# Shaping a minibinder for a Pseudomonas signalling protein

The target is a sensor histidine kinase/response regulator from Pseudomonas syringae group genomospecies 2, and the sequence used may be a single domain of it.

Target sequence: MVPKKALGESLLKGVRVCLVEDDQNVLMATAALLERWGCEVQTARSAEGLTTHCDIIVADYDLGTVANGLDCIESIRAVRGWDVPALIVTGREVEVVLESMQGAEVSVLSKPLRPSELRLNLLSIRERRMSTP

Starting binder, 89 residues: MKEERYIVRDEDGNPNFVVLEGDELYEEKSKKGNTKAMNLLLKAVRKSGYEEEFIEKIKSGEFTIKELFKFLVDKALDEDDDDFFKIIL

Backbone model:
């Protein structure tokens, strides 16, 4: 039986994640989780100080500022010149967030976020990238 | 029994959030701590089977808050503690 923690660690190794979350403790816990899976994590608490050199964006929708998680994603994508894969995490009704996205290509995950759910979404994104020519 | 105080520091070396007096964990609000998430974290630690280990790491003084979160996440994953993650994430 393969231990749960070992199944995905090598599969996400080296994946660069831009993680955006205004709550410092949630930020640290989420970063620790991603790093446990082998990701290289760059953190920001708002749109200010964002890094743009990442493979995946994980952003909380509500950041306590005028600029929200979608704004952060759009800023990173604008700098990179392509639609860097992104996940929005939200405590709001998913339908409210989806409506605000106006068709932007972003996956939405509900709080409370389960590690298995986050991991599966990251693996799905990586799998799509691995099948690109 | 001596009452000892231990203060966890953030990545910048500032006192952050957790004070241990005797065997009680609580949030110190005199600095810049995030009180809501800290109270949820302390609740998760108290309900866990690894509170004593967490307290010993605080008492050692060798760990930053970031390193303590790594310890907690590793423990919760190893023990498949979904309740911890429901509280934190």
């Amino acid at each position: 039986m393969v231990p749960k923690k070992a199944l995905g660690e090598s599969l996400l190794k080296g994946v660069r994640v831009c993680l955006v979350e205004d709550d410092q403790n949630v930020l640290m816990a989420t970063a620790a989780l991603l790093e446990r899976w082998g990701c290289e994590v760059q953190t920001a608490r708002s749109a200010e100080g964002l890094t743009t050199h990442c493979d995946i964006i994980v952003a909380d929708y509500d950041l306590g500022t005028v600029a929200n998680g979608l704004d952060c994603i759009e800023s990173i994508r604008a700098v990179r010149g392509w639609d860097v894969p992104a996940l929005i995490v939200t405590g709001r009704e998913v339908e409210v967030v989806l409506e605000s996205m106006q068709g932007a290509e972003v996956s939405v995950l509900s709080k409370p976020l389960r590690p298995s759910e986050l991991r599966l979404n990251l693996l799905s994104i990586r799998e799509r990238r691995m099948s690109t020519p | 029994m001596k009452e000892e105080r231990y203060i966890v520091r953030d990545e910048d070396g500032n006192p952050n959030f957790v004070v241990l007096e005797g065997d009680e964990l609580y949030e110190e609000k005199s600095k810049k701590g995030n009180t809501k998430a800290m109270n949820l974290l302390l609740k998760a630690v108290r309900k866990s089977g690894y509170e004593e280990e967490f307290i010993e790491k605080i008492k050692s003084g060798e760990f930053t808050i970031k390193e303590l979160f790594k310890f907690l996440v590793d423990k919760a994953l190893d023990e498949d503690d979904d309740d911890f993650f429901k509280i934190i994430l």

The site centres on a target helix, where Met28, Ala29, Ala32 and Leu33 form a nonpolar strip between Gln24 and the charged Glu35 and Arg36. Beside it lies the target's Pro112 to Pro115 segment. The binder initially meets this surface mostly through its helices 3 and 4.

All structures and effects here come from computer prediction, with no laboratory measurement. Each mutant is made from, and compared with, the best design so far, called the incumbent.

## The patch around the target's Pro115

The first mutant changes phenylalanine 85 to methionine in binder helix 4, where the ring packs against the target's Pro115. This variant shows reduced predicted binding and is set aside. It has no reliable modelled pose, but a flexible chain may be a poor substitute for a flat ring against proline.

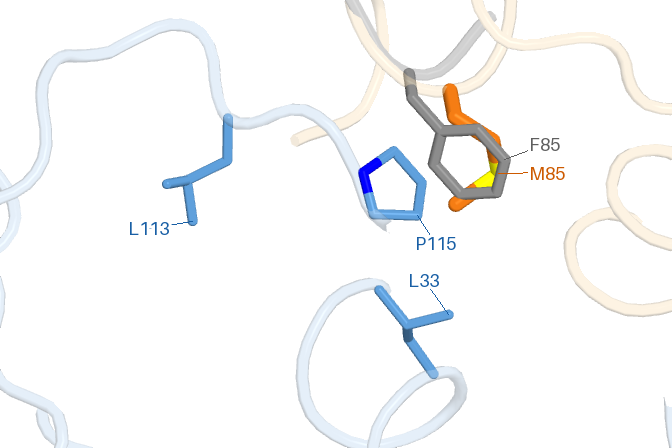
Phenylalanine 85 to methionine near the target's Leu33, Leu113 and Pro115, with the old side chain gray, the new one orange and target residues blue. The close-ups each come from a single predicted structure, whose polar contacts are dashed; the description keeps to bonds found in a majority of the models.

In binder helix 3, Leu77 lies against the target's Leu33, Arg36 and Pro115. Changing leucine 77 to glutamate weakens predicted binding, and the starting design stays. The model cannot place this mutant with confidence. Glutamate could in principle pair with Arg36, but a charge beside leucine and proline is probably costly.

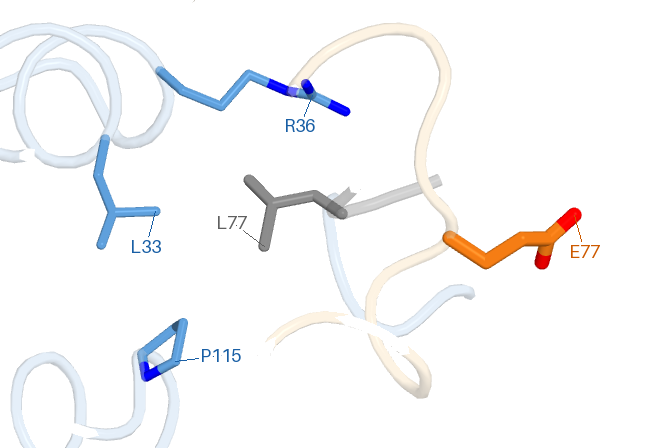
Leucine 77 to glutamate, overlaid on the earlier design's pose, with the target's Leu33, Arg36 and Pro115.

## Around the target's Asn25 and Met28

Ala37, in binder helix 1, only grazes the target's Asn25. If the binder acquires alanine 37 to methionine, the complex is predicted to be about as stable as before, so the change is not kept. Methionine packs on the target's Asn25 and Met28, but the binder's Phe69 loses Met28, perhaps cancelling the gain.

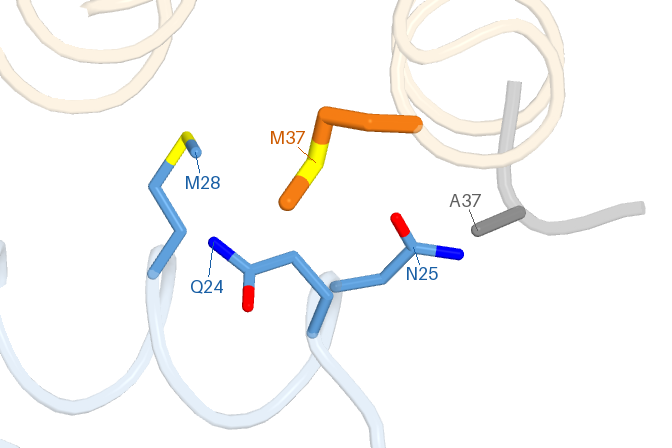
Alanine 37 to methionine, with the old binder overlaid on the new pose, beside the target's Gln24, Asn25 and Met28.

Phe69, in helix 3, rests on the target's Met28 and Ala29. Changing phenylalanine 69 to tyrosine raises predicted affinity greatly, and this mutant becomes the incumbent. The ring keeps its partners and now also packs on and hydrogen bonds to the target's Asn25, while the binder's Asn34 gains a hydrogen bond to the target's Gln24. Tyrosine probably suits this boundary, offering a ring to the nonpolar strip and a hydroxyl to its polar edge.

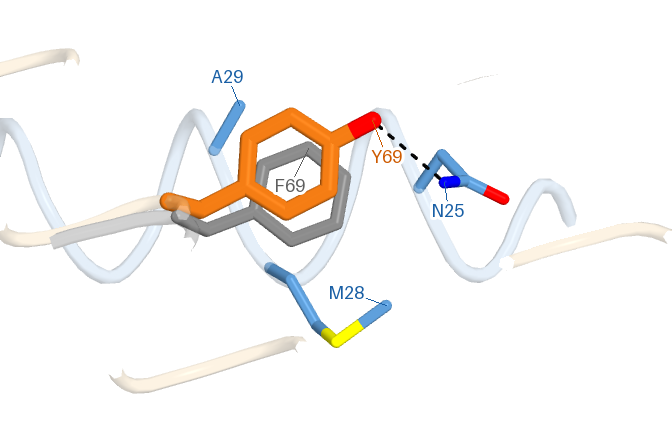
Phenylalanine 69 to tyrosine, with the target's Asn25, Met28 and Ala29.

## Along binder helices 3 and 4

Phenylalanine 85 to methionine is now tried alongside Tyr69, again replacing the ring on the target's Pro115. It seems to hurt modelled binding badly and is dropped. Methionine reaches the target's Leu33 and Pro115, and the target's Arg114 forms a salt bridge with the binder's Asp82 but lies near the like-charged binder Lys86. Nonpolar contact alone apparently cannot replace the ring's shape.

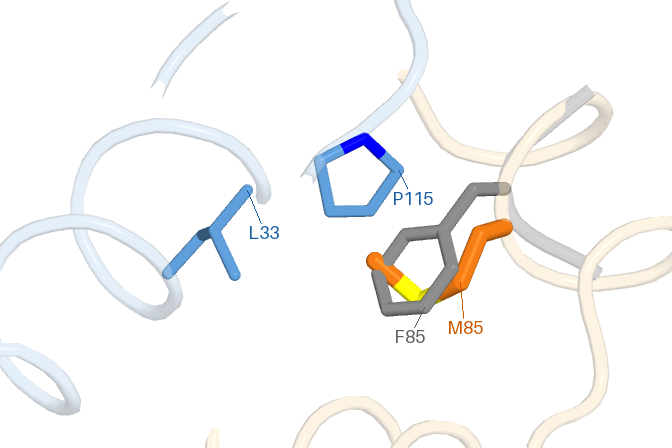
Phenylalanine 85 to methionine, with the target's Leu33 and Pro115.

Val73, in helix 3, sits on the target's Ala32 and Leu33. The valine 73 to leucine variant shows sharply reduced predicted binding and is discarded. No dependable pose emerges; the longer side chain may not fit where the helices approach closely.

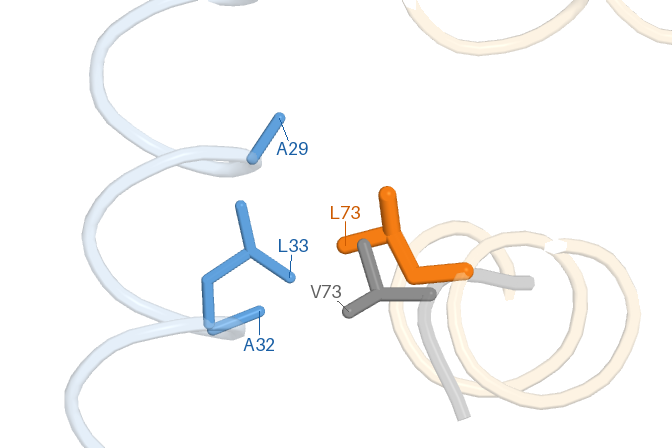
Valine 73 to leucine, with the target's Ala29, Ala32 and Leu33.

Lys66, also in helix 3, lies along the target's Met28 and forms a salt bridge with its Glu35. Changing lysine 66 to methionine weakens predicted binding, leaving the incumbent in place. Methionine covers the target's Met28, Ala31 and Ala32, which apparently does not repay the lost charge pair. The backbone of binder Ala37 also loses a hydrogen bond to the target's Asn25.

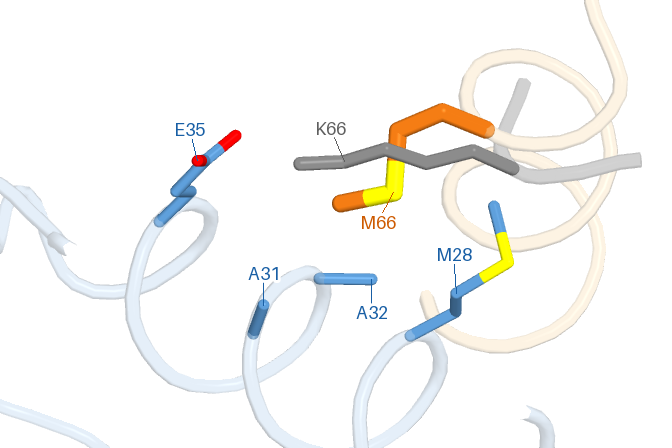
Lysine 66 to methionine, with the target's Met28, Ala31, Ala32 and Glu35.

With phenylalanine 85 to alanine, which removes the ring lying on the target's Pro115, the complex is expected to be far less stable, and the change is rejected. Alanine touches the target's Pro112 instead, and the binder's Leu89 leaves the target's Leu113. New hydrogen bonds from binder Asp82 to the target's Ser116 apparently cannot offset the missing bulk.

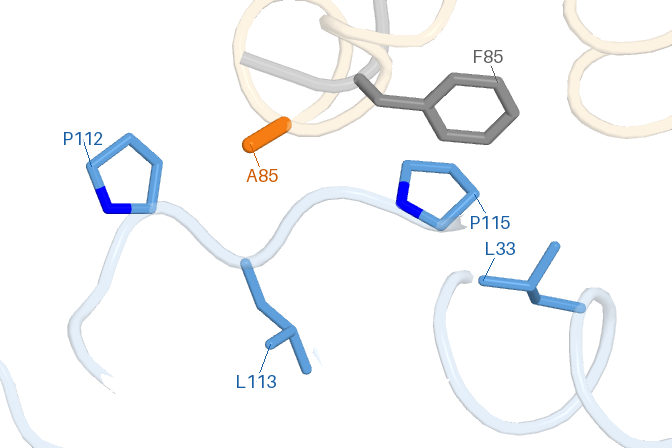
Phenylalanine 85 to alanine, with the target's Leu33, Pro112, Leu113 and Pro115.

Lys70, in helix 3, packs on the target's Ala32 and pairs with its Glu35. Changing lysine 70 to arginine lowers predicted affinity greatly, so lysine stays. Arginine retains the Ala32 contact but not the salt bridge, suggesting that the placement of the charge matters as well as its sign.

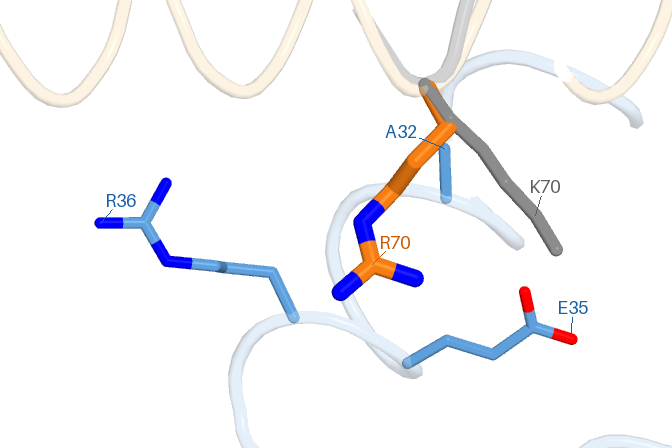
Lysine 70 to arginine, with the target's Ala32, Glu35 and Arg36.

## The flanks of the site

In the incumbent, Ala37 hydrogen bonds through its backbone to the target's Asn25. Alanine 37 to tyrosine seems to hurt modelled binding severely and is not adopted. Tyrosine keeps that bond and packs on the target's Gln24, Asn25 and Met28, but binder Asn34 loses its bond to Gln24. A rigid ring may crowd this corner more than methionine does, although the two are tested on different incumbents.

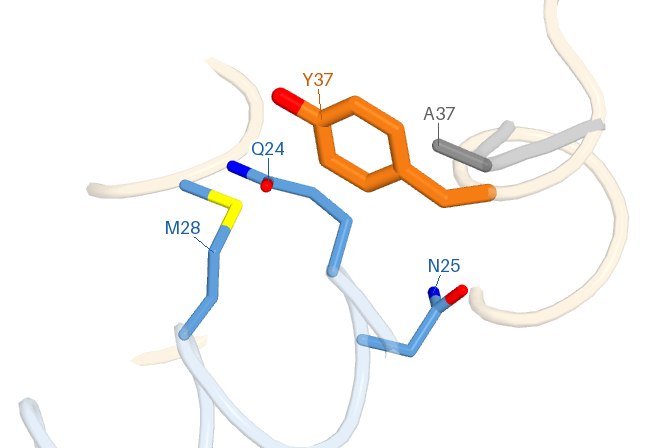
Alanine 37 to tyrosine, with the target's Gln24, Asn25 and Met28.

The phenylalanine 85 to lysine variant replaces the ring on the target's Pro115 with a charged chain. It shows greatly reduced predicted binding and is set aside. Its pose is uncertain, but like methionine and alanine, lysine lacks the broad face this patch seems to prefer.

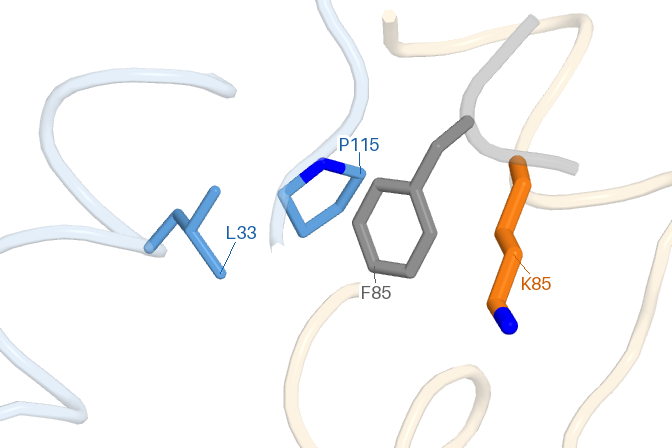
Phenylalanine 85 to lysine, with the target's Leu33 and Pro115.

Ile65, in helix 3, packs against the target's Met28. Changing isoleucine 65 to glycine markedly weakens predicted binding, and the incumbent stands. Glycine scarcely reaches Met28, and the binder's Asn34, Leu40 and Ile88 lose their respective holds on the target's Gln24, Asn25 and Ala29. Glycine probably leaves a gap and may loosen the helix.

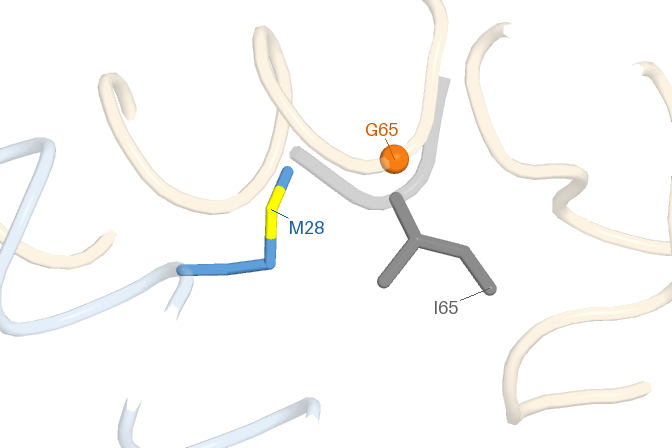
Isoleucine 65 to glycine, with the target's Met28.

If lysine 66 is changed to arginine, altering the side chain that touches the target's Met28 and Glu35, the complex is predicted to be much less stable. Lysine is retained. Arginine keeps the salt bridge but leaves Met28, and binder Asn34 and Ala37 lose their hydrogen bonds to the target. Taken with the methionine mutant, this suggests that the position needs both packing and charge.

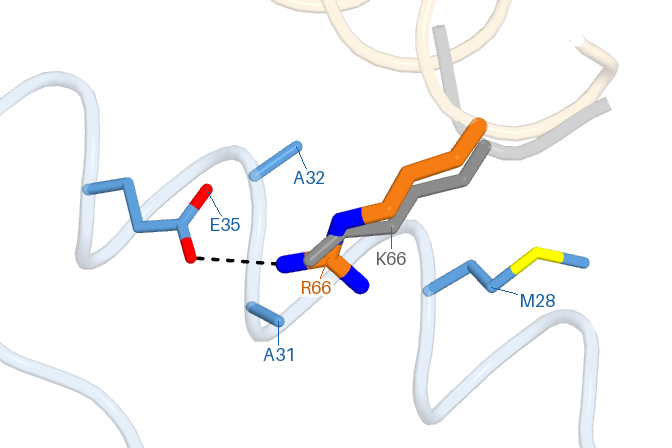
Lysine 66 to arginine, with the target's Met28, Ala31, Ala32 and Glu35.

Lys86, in helix 4, leans on the target's Pro112. Changing lysine 86 to methionine lowers predicted affinity steeply and is not carried forward. Methionine packs on the target's Pro112 and Arg114, so the local contacts do not explain the drop. Across the interface, binder Asn34, Ala37 and Leu40 lose contacts with the target's Gln24 and Asn25, perhaps because the binder shifts.

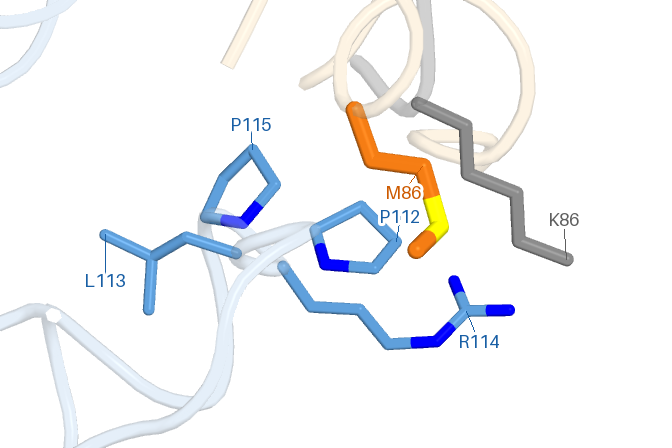
Lysine 86 to methionine, with the target's Pro112, Leu113, Arg114 and Pro115.

## Binder helix 1 and the C-terminal loop

Leu41, in helix 1, just brushes the target's Asn25. Leucine 41 to glutamate seems to hurt modelled binding badly and is dropped. Glutamate is equally remote from Asn25, but binder Asn34 and Leu40 lose their contacts with the target's Gln24 and Asn25. The leucine may help hold this part of the binder in position.

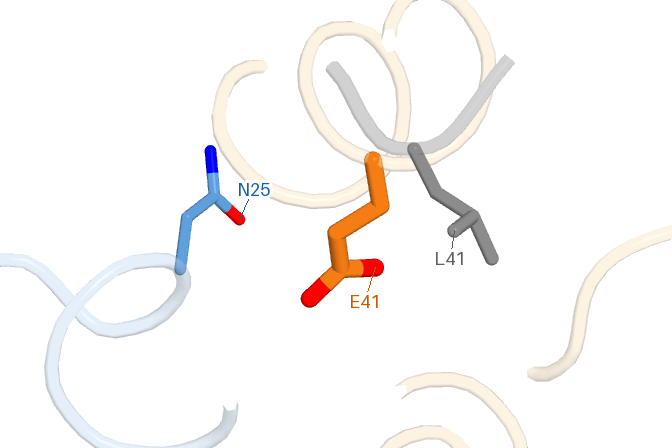
Leucine 41 to glutamate, with the target's Asn25.

Its neighbour Leu40 packs directly on the target's Asn25. The leucine 40 to isoleucine variant shows improved predicted binding and becomes the incumbent. Isoleucine touches the same residue, and the only new feature is binder Lys86 approaching the like-charged target Arg114. These contacts do not explain the gain, though the different branching may fit better.

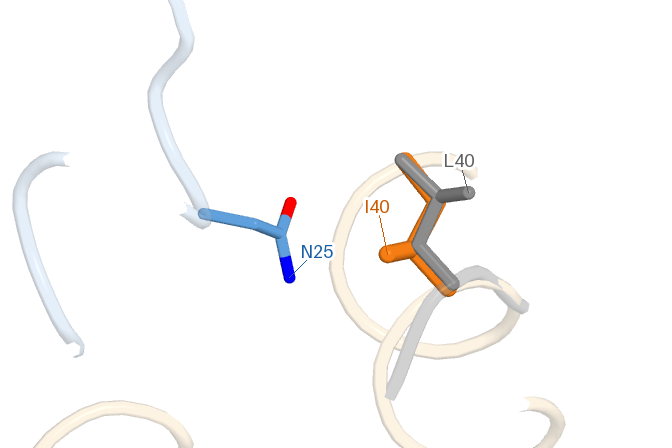
Leucine 40 to isoleucine, with the target's Asn25.

Leu89, in the binder's terminal loop, nestles among the target's Ala29, Thr30 and Leu113. Changing leucine 89 to phenylalanine weakens predicted binding, so leucine stays. The ring keeps those partners and adds the target's Val26, Leu33 and Pro112, but binder Ile88 comes off the target's Ala29. The extra bulk may displace neighbouring packing despite touching more of the target.

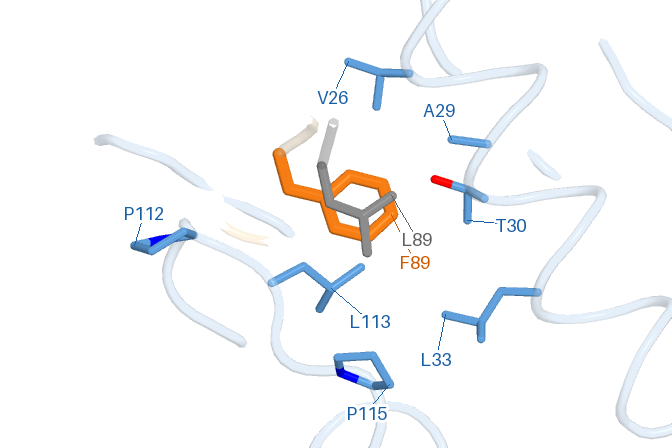
Leucine 89 to phenylalanine, with the target's Val26, Ala29, Thr30, Leu33, Pro112, Leu113 and Pro115.

## What the target wants from a binder

The best design carries phenylalanine 69 to tyrosine and leucine 40 to isoleucine. It is predicted to bind far better than the start, with a confidently modelled interface.

Final binder: MKEERYIVRDEDGNPNFVVLEGDELYEEKSKKGNTKAMNILLKAVRKSGYEEEFIEKIKSGEFTIKELYKFLVDKALDEDDDDFFKIIL

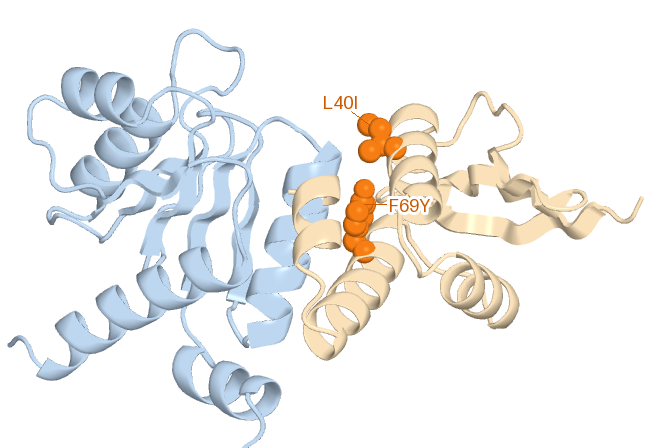
The whole final complex, with the target pale blue, the binder pale orange and the side chains that differ from the start as orange spheres.

The predictions favor closely fitted nonpolar side chains: binder Ile65 on the target's Met28, compact Val73 on its Ala32 and Leu33, Leu77 on its Leu33 and Arg36, aromatic Phe85 on its Pro115, and Leu89 by its Thr30 and Leu113.

At the polar edge, they favor binder Tyr69 hydrogen bonding to the target's Asn25, with Ile40 packed alongside and Leu41 retained. Hydrogen bonds from binder Asn34 and Ala37 to the target's Gln24 and Asn25 also appear worth preserving. Lysine is preferred at binder position 66, where it pairs with the target's Glu35, and at 70 and 86, although the final pose offers no clear reason for those two.

The predictions argue against charges at binder positions 41, 77 and 85, lost bulk at 65 and 85, added bulk at 73 and 89, and tyrosine at 37. Even swapping lysine for arginine at 66 or 70 is disfavored, and extra local contacts are no guarantee of better predicted binding.